# Side-chain replacements in a minibinder against CoA-binding protein

The target is CoA-binding protein, with the sequence: MSPDQVKQILLDTKTIAVVGMSSRADRPSNDVPKYLKEHGYQIVPINPNAQEILGEKAYPNLLAIPPELKIDTVQIFLRSEEVLPVVQDAIKIGAKAIWMQEGVRNEQAAVRAEEAGLLVVQDRCMRAAHRFFFAEPKK

The starting minibinder has the sequence: GKVRERLVKFIREQLEKGKSPYQVAFDAQHKYERWAREEGLKDEDMFKIQAEDVEGYRFYLSKQGRLTVRPANQ

In silico complex, binder last:
Amino acid sequence: MSPDQVKQILLDTKTIAVVGMSSRADRPSNDVPKYLKEHGYQIVPINPNAQEILGEKAYPNLLAIPPELKIDTVQIFLRSEEVLPVVQDAIKIGAKAIWMQEGVRNEQAAVRAEEAGLLVVQDRCMRAAHRFFFAEPKK
Amino acid sequence: GKVRERLVKFIREQLEKGKSPYQVAFDAQHKYERWAREEGLKDEDMFKIQAEDVEGYRFYLSKQGRLTVRPANQ
Repeated sequence: MSPDQVKQILLDTKTIAVVGMSSRADRPSNDVPKYLKEHGYQIVPINPNAQEILGEKAYPNLLAIPPELKIDTVQIFLRSEEVLPVVQDAIKIGAKAIWMQEGVRNEQAAVRAEEAGLLVVQDRCMRAAHRFFFAEPKK
Repeated sequence: GKVRERLVKFIREQLEKGKSPYQVAFDAQHKYERWAREEGLKDEDMFKIQAEDVEGYRFYLSKQGRLTVRPANQ
């Protein structure tokens, strides 16, 4: 996926469902979504063992999200072998993009998402991409 | 530092392969974020790369970990 295609996903996203989100501040699955929330994205934590993360109500899975809460991008902090069922649920809820974080890559899941018309990013940090496009260079 | 050296090597190799400075900077941002985390690198580390050998571009890494590319004379 080209840099411009990745930029377009960031521009078109308002609401991010974060699968595998941690309540621990020292985890990338917490500090990356924290950065995104601070930069204007709505964060919807997905974690079966938490009621709330970063001040946002958490849901146990994607299908538990109220239908009126539209999800644009599903961000995935899971092991690669766990991705496919999440992508299937993301398709069911009408997400527009799948974003697999660093170290997360699943070609079968990517093909399934693309066949359903979703955009797919693999093995890339959303915070790093956002910094690249939307932060001003230092003088 | 180990992160800075890895990043400079990555950038040089990608430019030698003929990738555009824009694509190289985009991919280098990802590498920096990952390698910095692996090494526990603090925000105080910063490097400046003068990558003029391709198109006169300068690669700059801020204290916030943001990698940018500009024409070398900006």

All structures and binding changes described here are computed predictions, not experimental observations.

Trial 1. With Arg37Tyr in place, predicted binding stays about level. Arg37, on the binder's second helix, forms a salt bridge with target Glu102 but lies near the like charge of target Arg127. Tyrosine makes no lasting contact, so losing both an attraction and a repulsion may even out. Binder His30 also shifts its hydrogen bond from the target's Asp123 backbone to Glu102. The starting design remains the template, the best design so far, on which each trial is built.

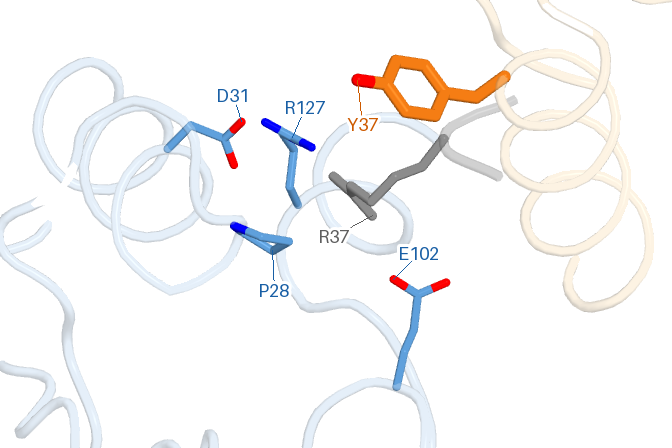
Arg37Tyr, with the old side chain in gray, the new one in orange, and target Pro28, Asp31, Glu102 and Arg127 in blue. Throughout, dashed lines are the polar contacts of just the one model drawn; some don't hold up in repeat predictions, and the text doesn't count them.

Trial 2. Modelled binding after Gln64Tyr is about the same. In this binder loop, glutamine has no stable partner on the target, whereas tyrosine rests against target Pro137. The added contact brings no clear benefit, and Gln64 stays.

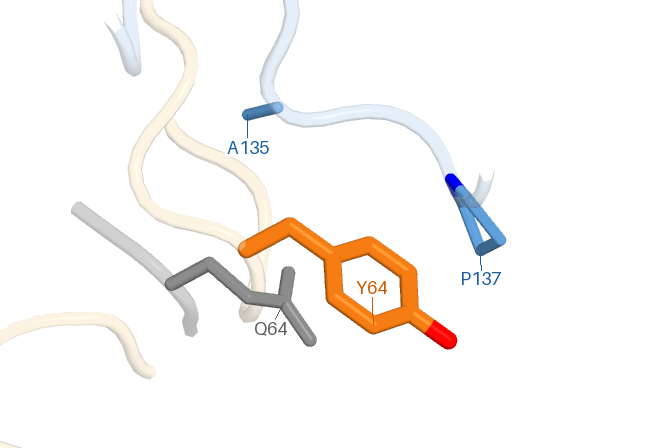
Gln64Tyr near target Ala135 and Pro137, with the old binder overlaid on the new pose.

Trial 3. Versus the template, the Tyr22Phe+Glu33Ala variant is predicted to be the weaker binder. Binder Tyr22 lies against target Pro3 and Phe132 and hydrogen-bonds to Asp4, while binder Glu33 contacts target Ala128 and forms a salt bridge with Arg131. The variant cannot be placed reliably on the target and is dropped. Both replacements remove a polar bonding group, and either could be responsible.

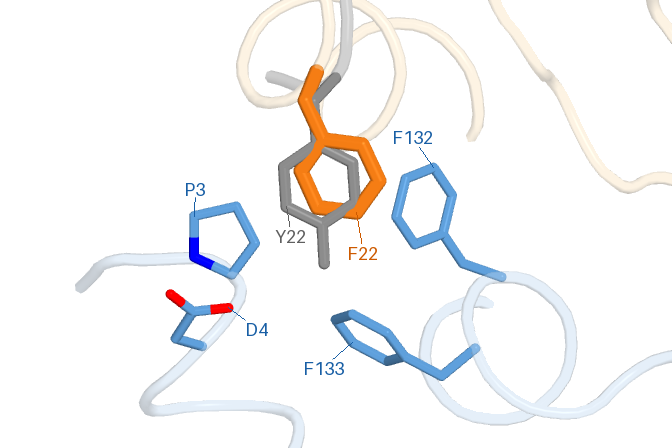
Tyr22Phe with target Pro3, Asp4, Phe132 and Phe133.

Trial 4. His30Glu counts as a gain for predicted binding. Histidine sits against target Glu102 and Arg124 and hydrogen-bonds to the Asp123 backbone. Glutamate instead contacts target Arg124 and Cys125 and hydrogen-bonds to the Cys125 backbone. A carboxylate is a good acceptor for a backbone amide, which, with the arginine nearby, plausibly outweighs repulsion from target Glu102. This variant becomes the template.

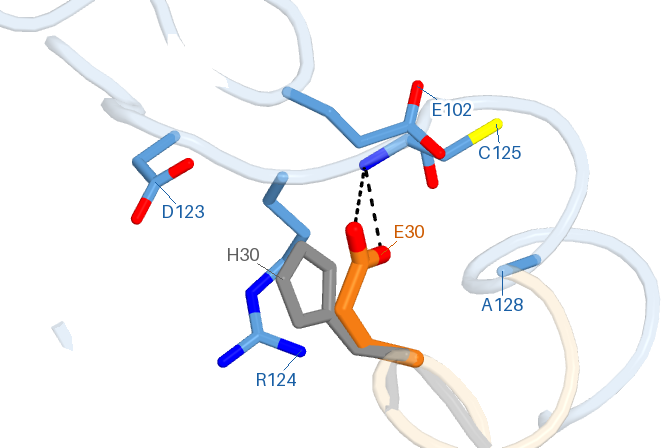
His30Glu with target Glu102, Asp123, Arg124 and Cys125.

Trial 5. If the binder takes on Glu30Thr+Phe47Leu, its engagement with the target is expected to be impaired. The shorter threonine only grazes the site and loses the bond to target Cys125, while leucine gives up a faint contact with target Arg131. Binder Tyr22 and Tyr60 lose their links to target Asp4 and Lys138, although binder Glu33 and Arg37 gain links to target Arg127 and Pro28. Neither replacement can be blamed alone, and neither is kept.

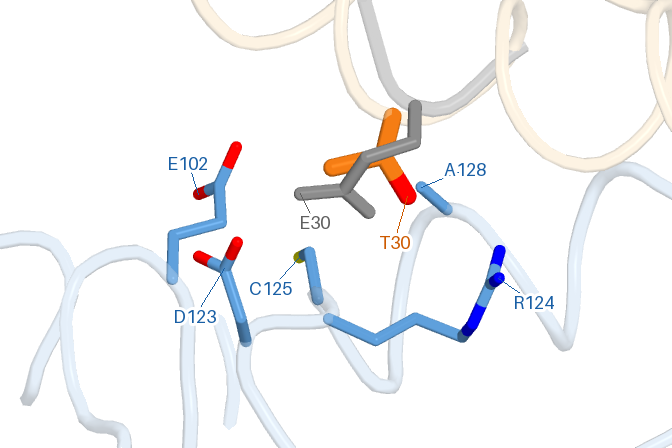
Glu30Thr with target Glu102, Arg124, Cys125 and Ala128.

Trial 6. With Glu52Arg in place, computed binding holds roughly steady. Neither side chain engages the target from this position on the binder's first strand. Binder Tyr60 and Arg66 stop packing against target Lys138 and Ala135, apparently at little cost. The template is unchanged.

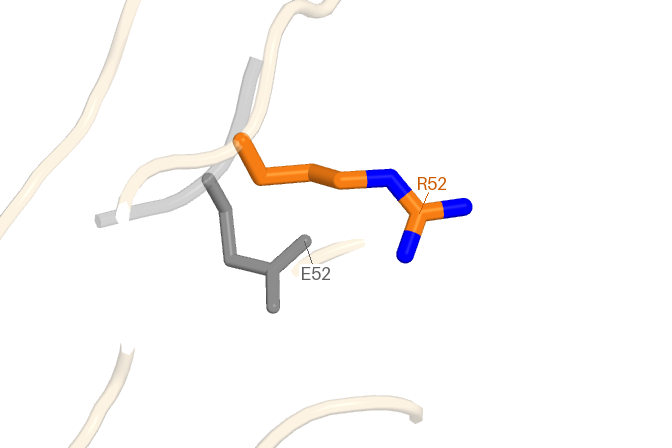
Glu52Arg, with no target residue near enough to show.

Trial 7. Predicted binding after Glu30Lys is far weaker. Lysine cannot accept the hydrogen bond that glutamate makes with the target's Cys125 backbone, and it would bring positive charge toward target Arg124. These effects may explain why no dependable binding arrangement emerges. Glu30 stays.

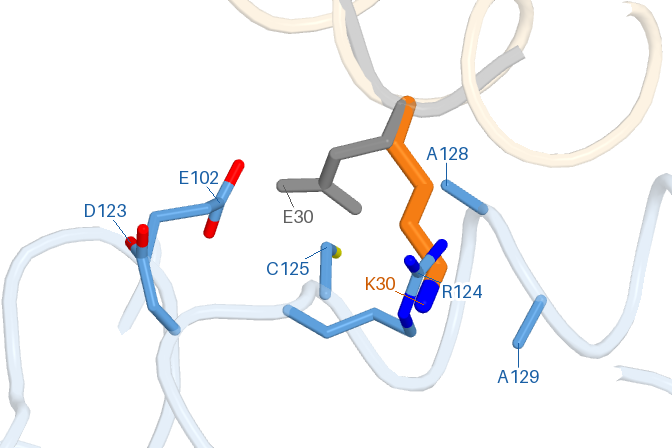
Glu30Lys overlaid on the template's pose, with target Glu102, Arg124 and Cys125.

Trial 8. Compared with the template, Gln29Trp is modelled as a roughly equal binder. Glutamine lies against target Ala128 and Phe132; tryptophan keeps the Phe132 contact and hydrogen-bonds to the Ala128 backbone. Meanwhile, binder Arg66 loses its hydrogen bond to the target's Phe132 backbone and its Ala135 contact, and binder Tyr60 leaves target Lys138. Gains and losses may cancel, and the replacement is not kept.

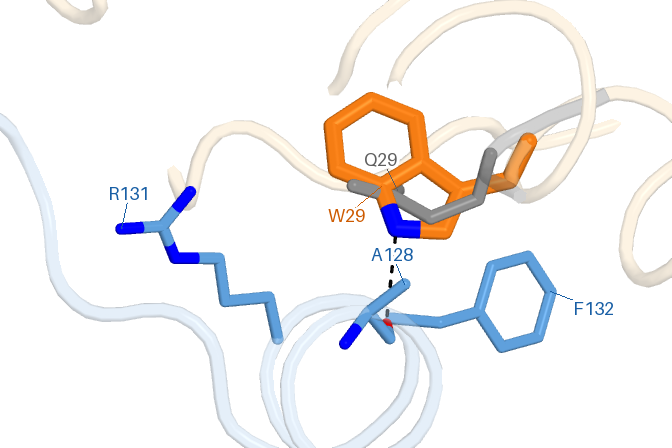
Gln29Trp with target Ala128, Arg131 and Phe132.

Trial 9. Gln23Leu+Arg34Asp amounts to a large loss for predicted binding. In the template, binder Gln23 contacts target Pro3, and binder Arg34 forms a salt bridge with target Asp123. The variant's position on the target is uncertain, and it is discarded. Aspartate could turn that attraction into repulsion, but its effect cannot be separated from the leucine's.

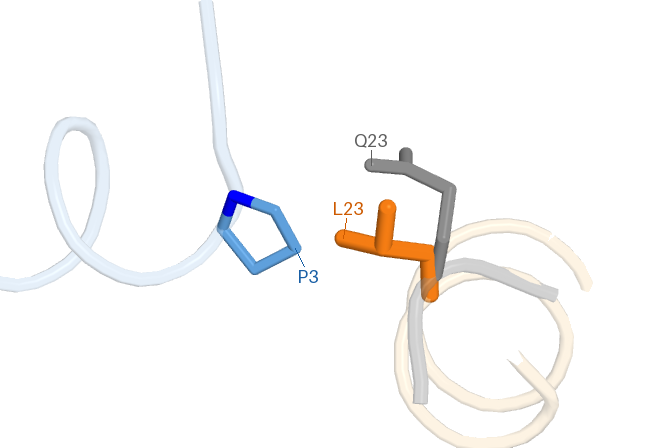
Gln23Leu overlaid on the template's pose, beside target Pro3.

Trial 10. If the binder adopts Glu30Arg, its engagement is expected to be severely impaired. As with lysine, a well-defined complex gives way to an uncertain one. The shared result suggests that accepting a hydrogen bond from target Cys125 and suiting the charge of Arg124 matter more than complementing Glu102. The template keeps Glu30.

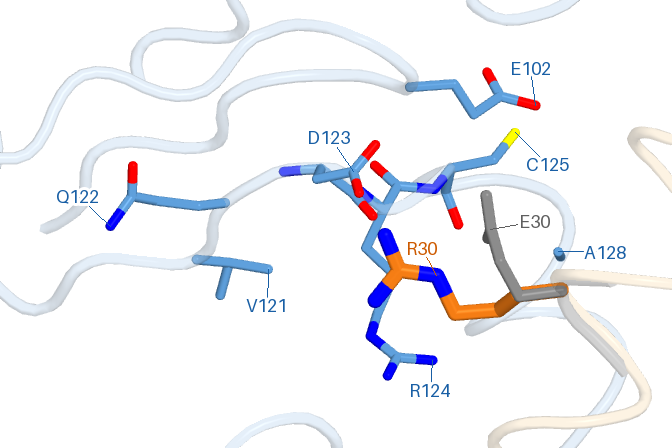
Glu30Arg overlaid on the template's pose, with target Glu102, Asp123, Arg124 and Cys125.

Trial 11. With Phe26Ile in place, predicted binding falls sharply. Binder Phe26 reaches from the second helix into a largely hydrophobic patch formed by target Pro3, Val6, Arg124, Ala129, Phe132 and Phe133. The smaller, branched isoleucine probably cannot fill the space as a flat aromatic ring does. The variant finds no convincing fit, and Phe26 stays.

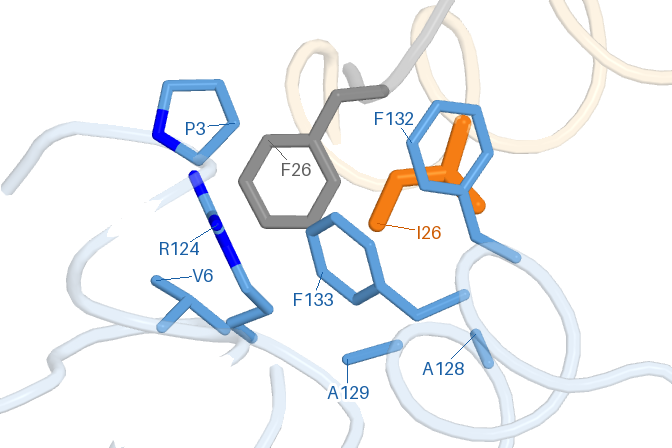
Phe26Ile with target Pro3, Val6, Arg124, Ala129, Phe132 and Phe133.

Trial 12. Computed binding after Gln29Glu+Gln64Glu is much weaker. Binder residue 29 still lies against target Ala128 and Phe132. Binder residue 64, which brushes target Arg131, Ala135, Glu136 and Lys138 as glutamine, now brushes only Arg131, and binder Tyr60 loses target Lys138. These modest changes do not explain so large a drop, though placing charge against a nonpolar surface may contribute. Neither replacement is kept.

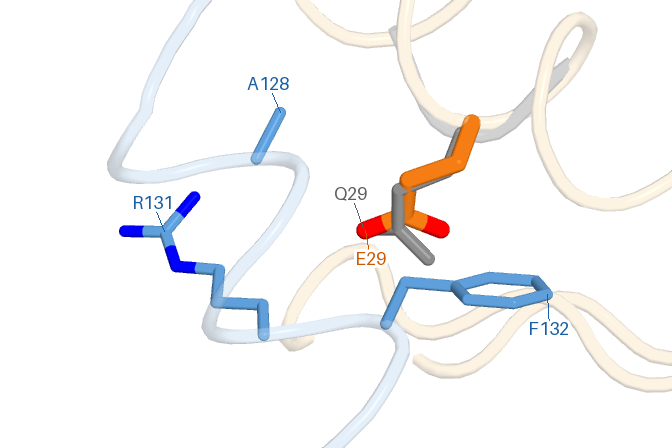
Gln29Glu with target Ala128, Arg131 and Phe132.

Trial 13. Versus the template, the Arg34Lys variant is predicted to be the stronger binder. On the second helix, arginine's salt bridge with target Asp123 gives way to a glancing contact between lysine and target Glu102. Binder Tyr60 also loses target Lys138, so the contacts do not account for the improvement. Lys34 joins Glu30 in the template.

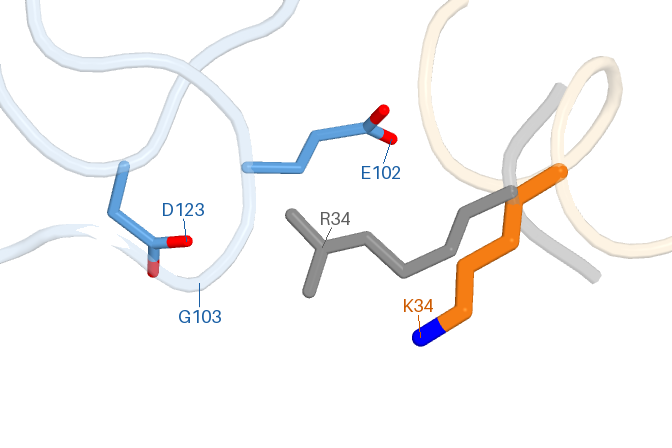
Arg34Lys with target Glu102, Gly103 and Asp123.

Trial 14. Phe47Tyr is a setback for modelled binding. In the current template, this loop phenylalanine leans on target Arg131, whereas tyrosine holds no persistent contact. The added hydroxyl may be hard to accommodate in that arrangement. Phe47 is retained.

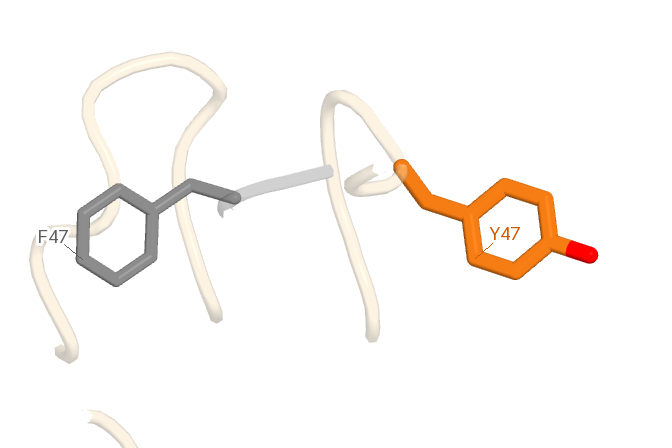
Phe47Tyr, with the old binder overlaid on the new pose and no target residue near enough to show.

Trial 15. If the binder takes on Glu33Asp, its engagement is predicted to weaken. Aspartate preserves the contact with target Ala128 and the salt bridge with Arg131, but neither it nor binder Phe47 now packs against that arginine. Glutamate's extra methylene group thus seems to support packing that charge alone does not supply. Glu33 stays.

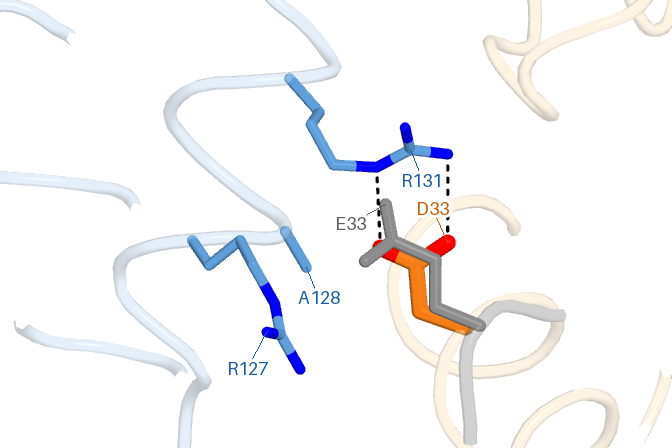
Glu33Asp with target Arg127, Ala128 and Arg131.

Trial 16. With Glu55Arg+Leu67Met in place, predicted binding rises. Binder loop position 55 has no stable target contact before or after, and position 67, on the third strand, only skims target Phe132 with either side chain. The contacts offer no explanation, and neither replacement can be credited alone. Both enter the template.

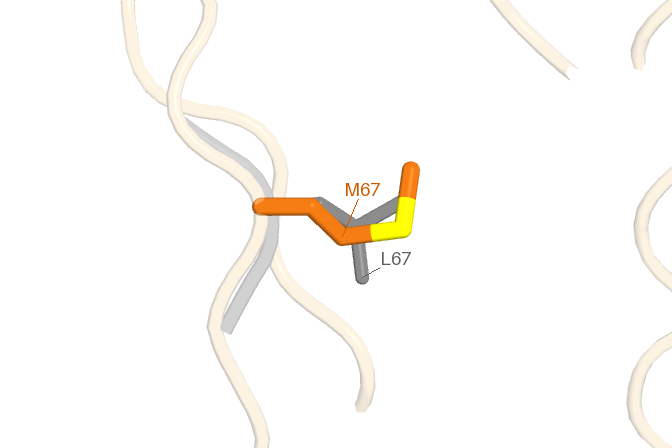
Leu67Met, with no target residue near enough to show.

Trial 17. Modelled binding after Gln29Asn is far weaker. Asparagine keeps the amide but is one carbon shorter, and the variant has no reliable placement. Since the larger tryptophan is tolerated in an earlier template, the position may need enough reach to cover target Ala128 and Phe132, as glutamine does. Gln29 is retained.

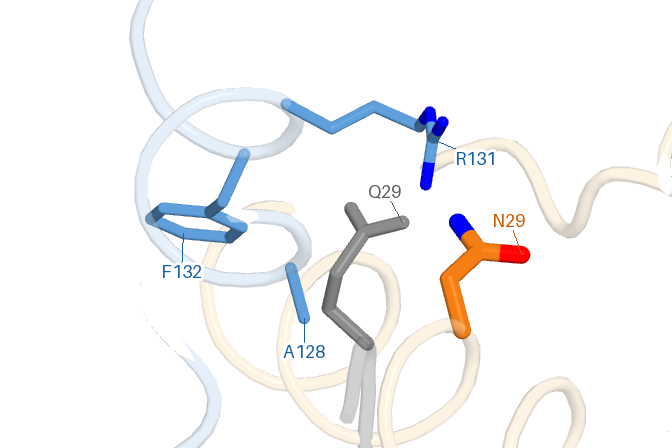
Gln29Asn overlaid on the template's pose, with target Ala128, Arg131 and Phe132.

Trial 18. Against the template, Ala25Met is predicted to be a much weaker binder. Both side chains meet target Phe132, while binder Arg37 gains a salt bridge with target Glu102 and moves away from Arg131. Those seemingly favorable changes do not explain the loss; methionine may crowd a spot where alanine lets the second helix approach closely. Ala25 stays.

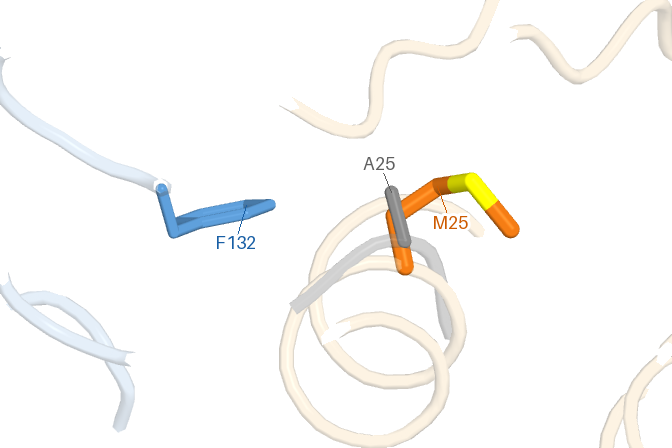
Ala25Met beside target Phe132.

Trial 19. Glu52Arg, applied to the current template, counts as a loss for predicted binding. The position still has no lasting target contact, and binder Glu30 stops packing against target Glu102, which hardly explains the result. The same replacement is neutral in trial 6, so its effect may depend on the changes adopted since, such as the added positive charge of binder Arg55. It is not kept.

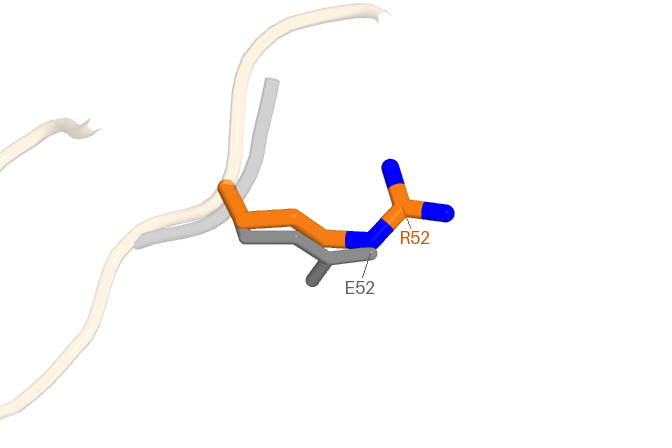
Glu52Arg, with no target residue close enough to be drawn.

The best design carries His30Glu+Arg34Lys+Glu55Arg+Leu67Met. Its interface is modelled with confidence, and it is predicted to bind far better than the starting design.

Its sequence is: GKVRERLVKFIREQLEKGKSPYQVAFDAQEKYEKWAREEGLKDEDMFKIQAEDVRGYRFYLSKQGRMTVRPANQ

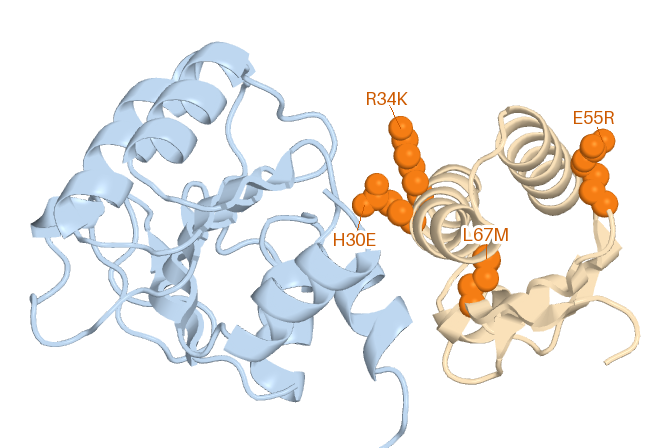
The final complex, with the target in pale blue, the binder in pale orange and the side chains that differ from the start as orange spheres.

The predictions favor a binder whose second helix carries the interface. At its center, aromatic Phe26 fills the target's hydrophobic patch, while small Ala25 and the longer, uncharged Gln29 cover target Phe132. Binder Tyr22 and Gln23 rest on target Pro3, with the tyrosine also hydrogen-bonding to Asp4. Acidic binder residues border this core: Asp27 pairs with target Arg124, Glu30 bonds to the target's Cys125 backbone, and Glu33 both pairs with and packs against target Arg131.

Beyond the helix, binder Phe47 contacts target Arg131, and binder Gln64 and Arg66 meet the target between Phe132 and Pro137. The predictions also prefer binder Lys34 and the Arg55 and Met67 pair, for reasons the contacts leave open. On the binder, they disfavor positive charge at 30, isoleucine at 26, a bulky residue at 25, shortened side chains at 29 or 33, tyrosine at 47 and, in the final design, arginine at 52.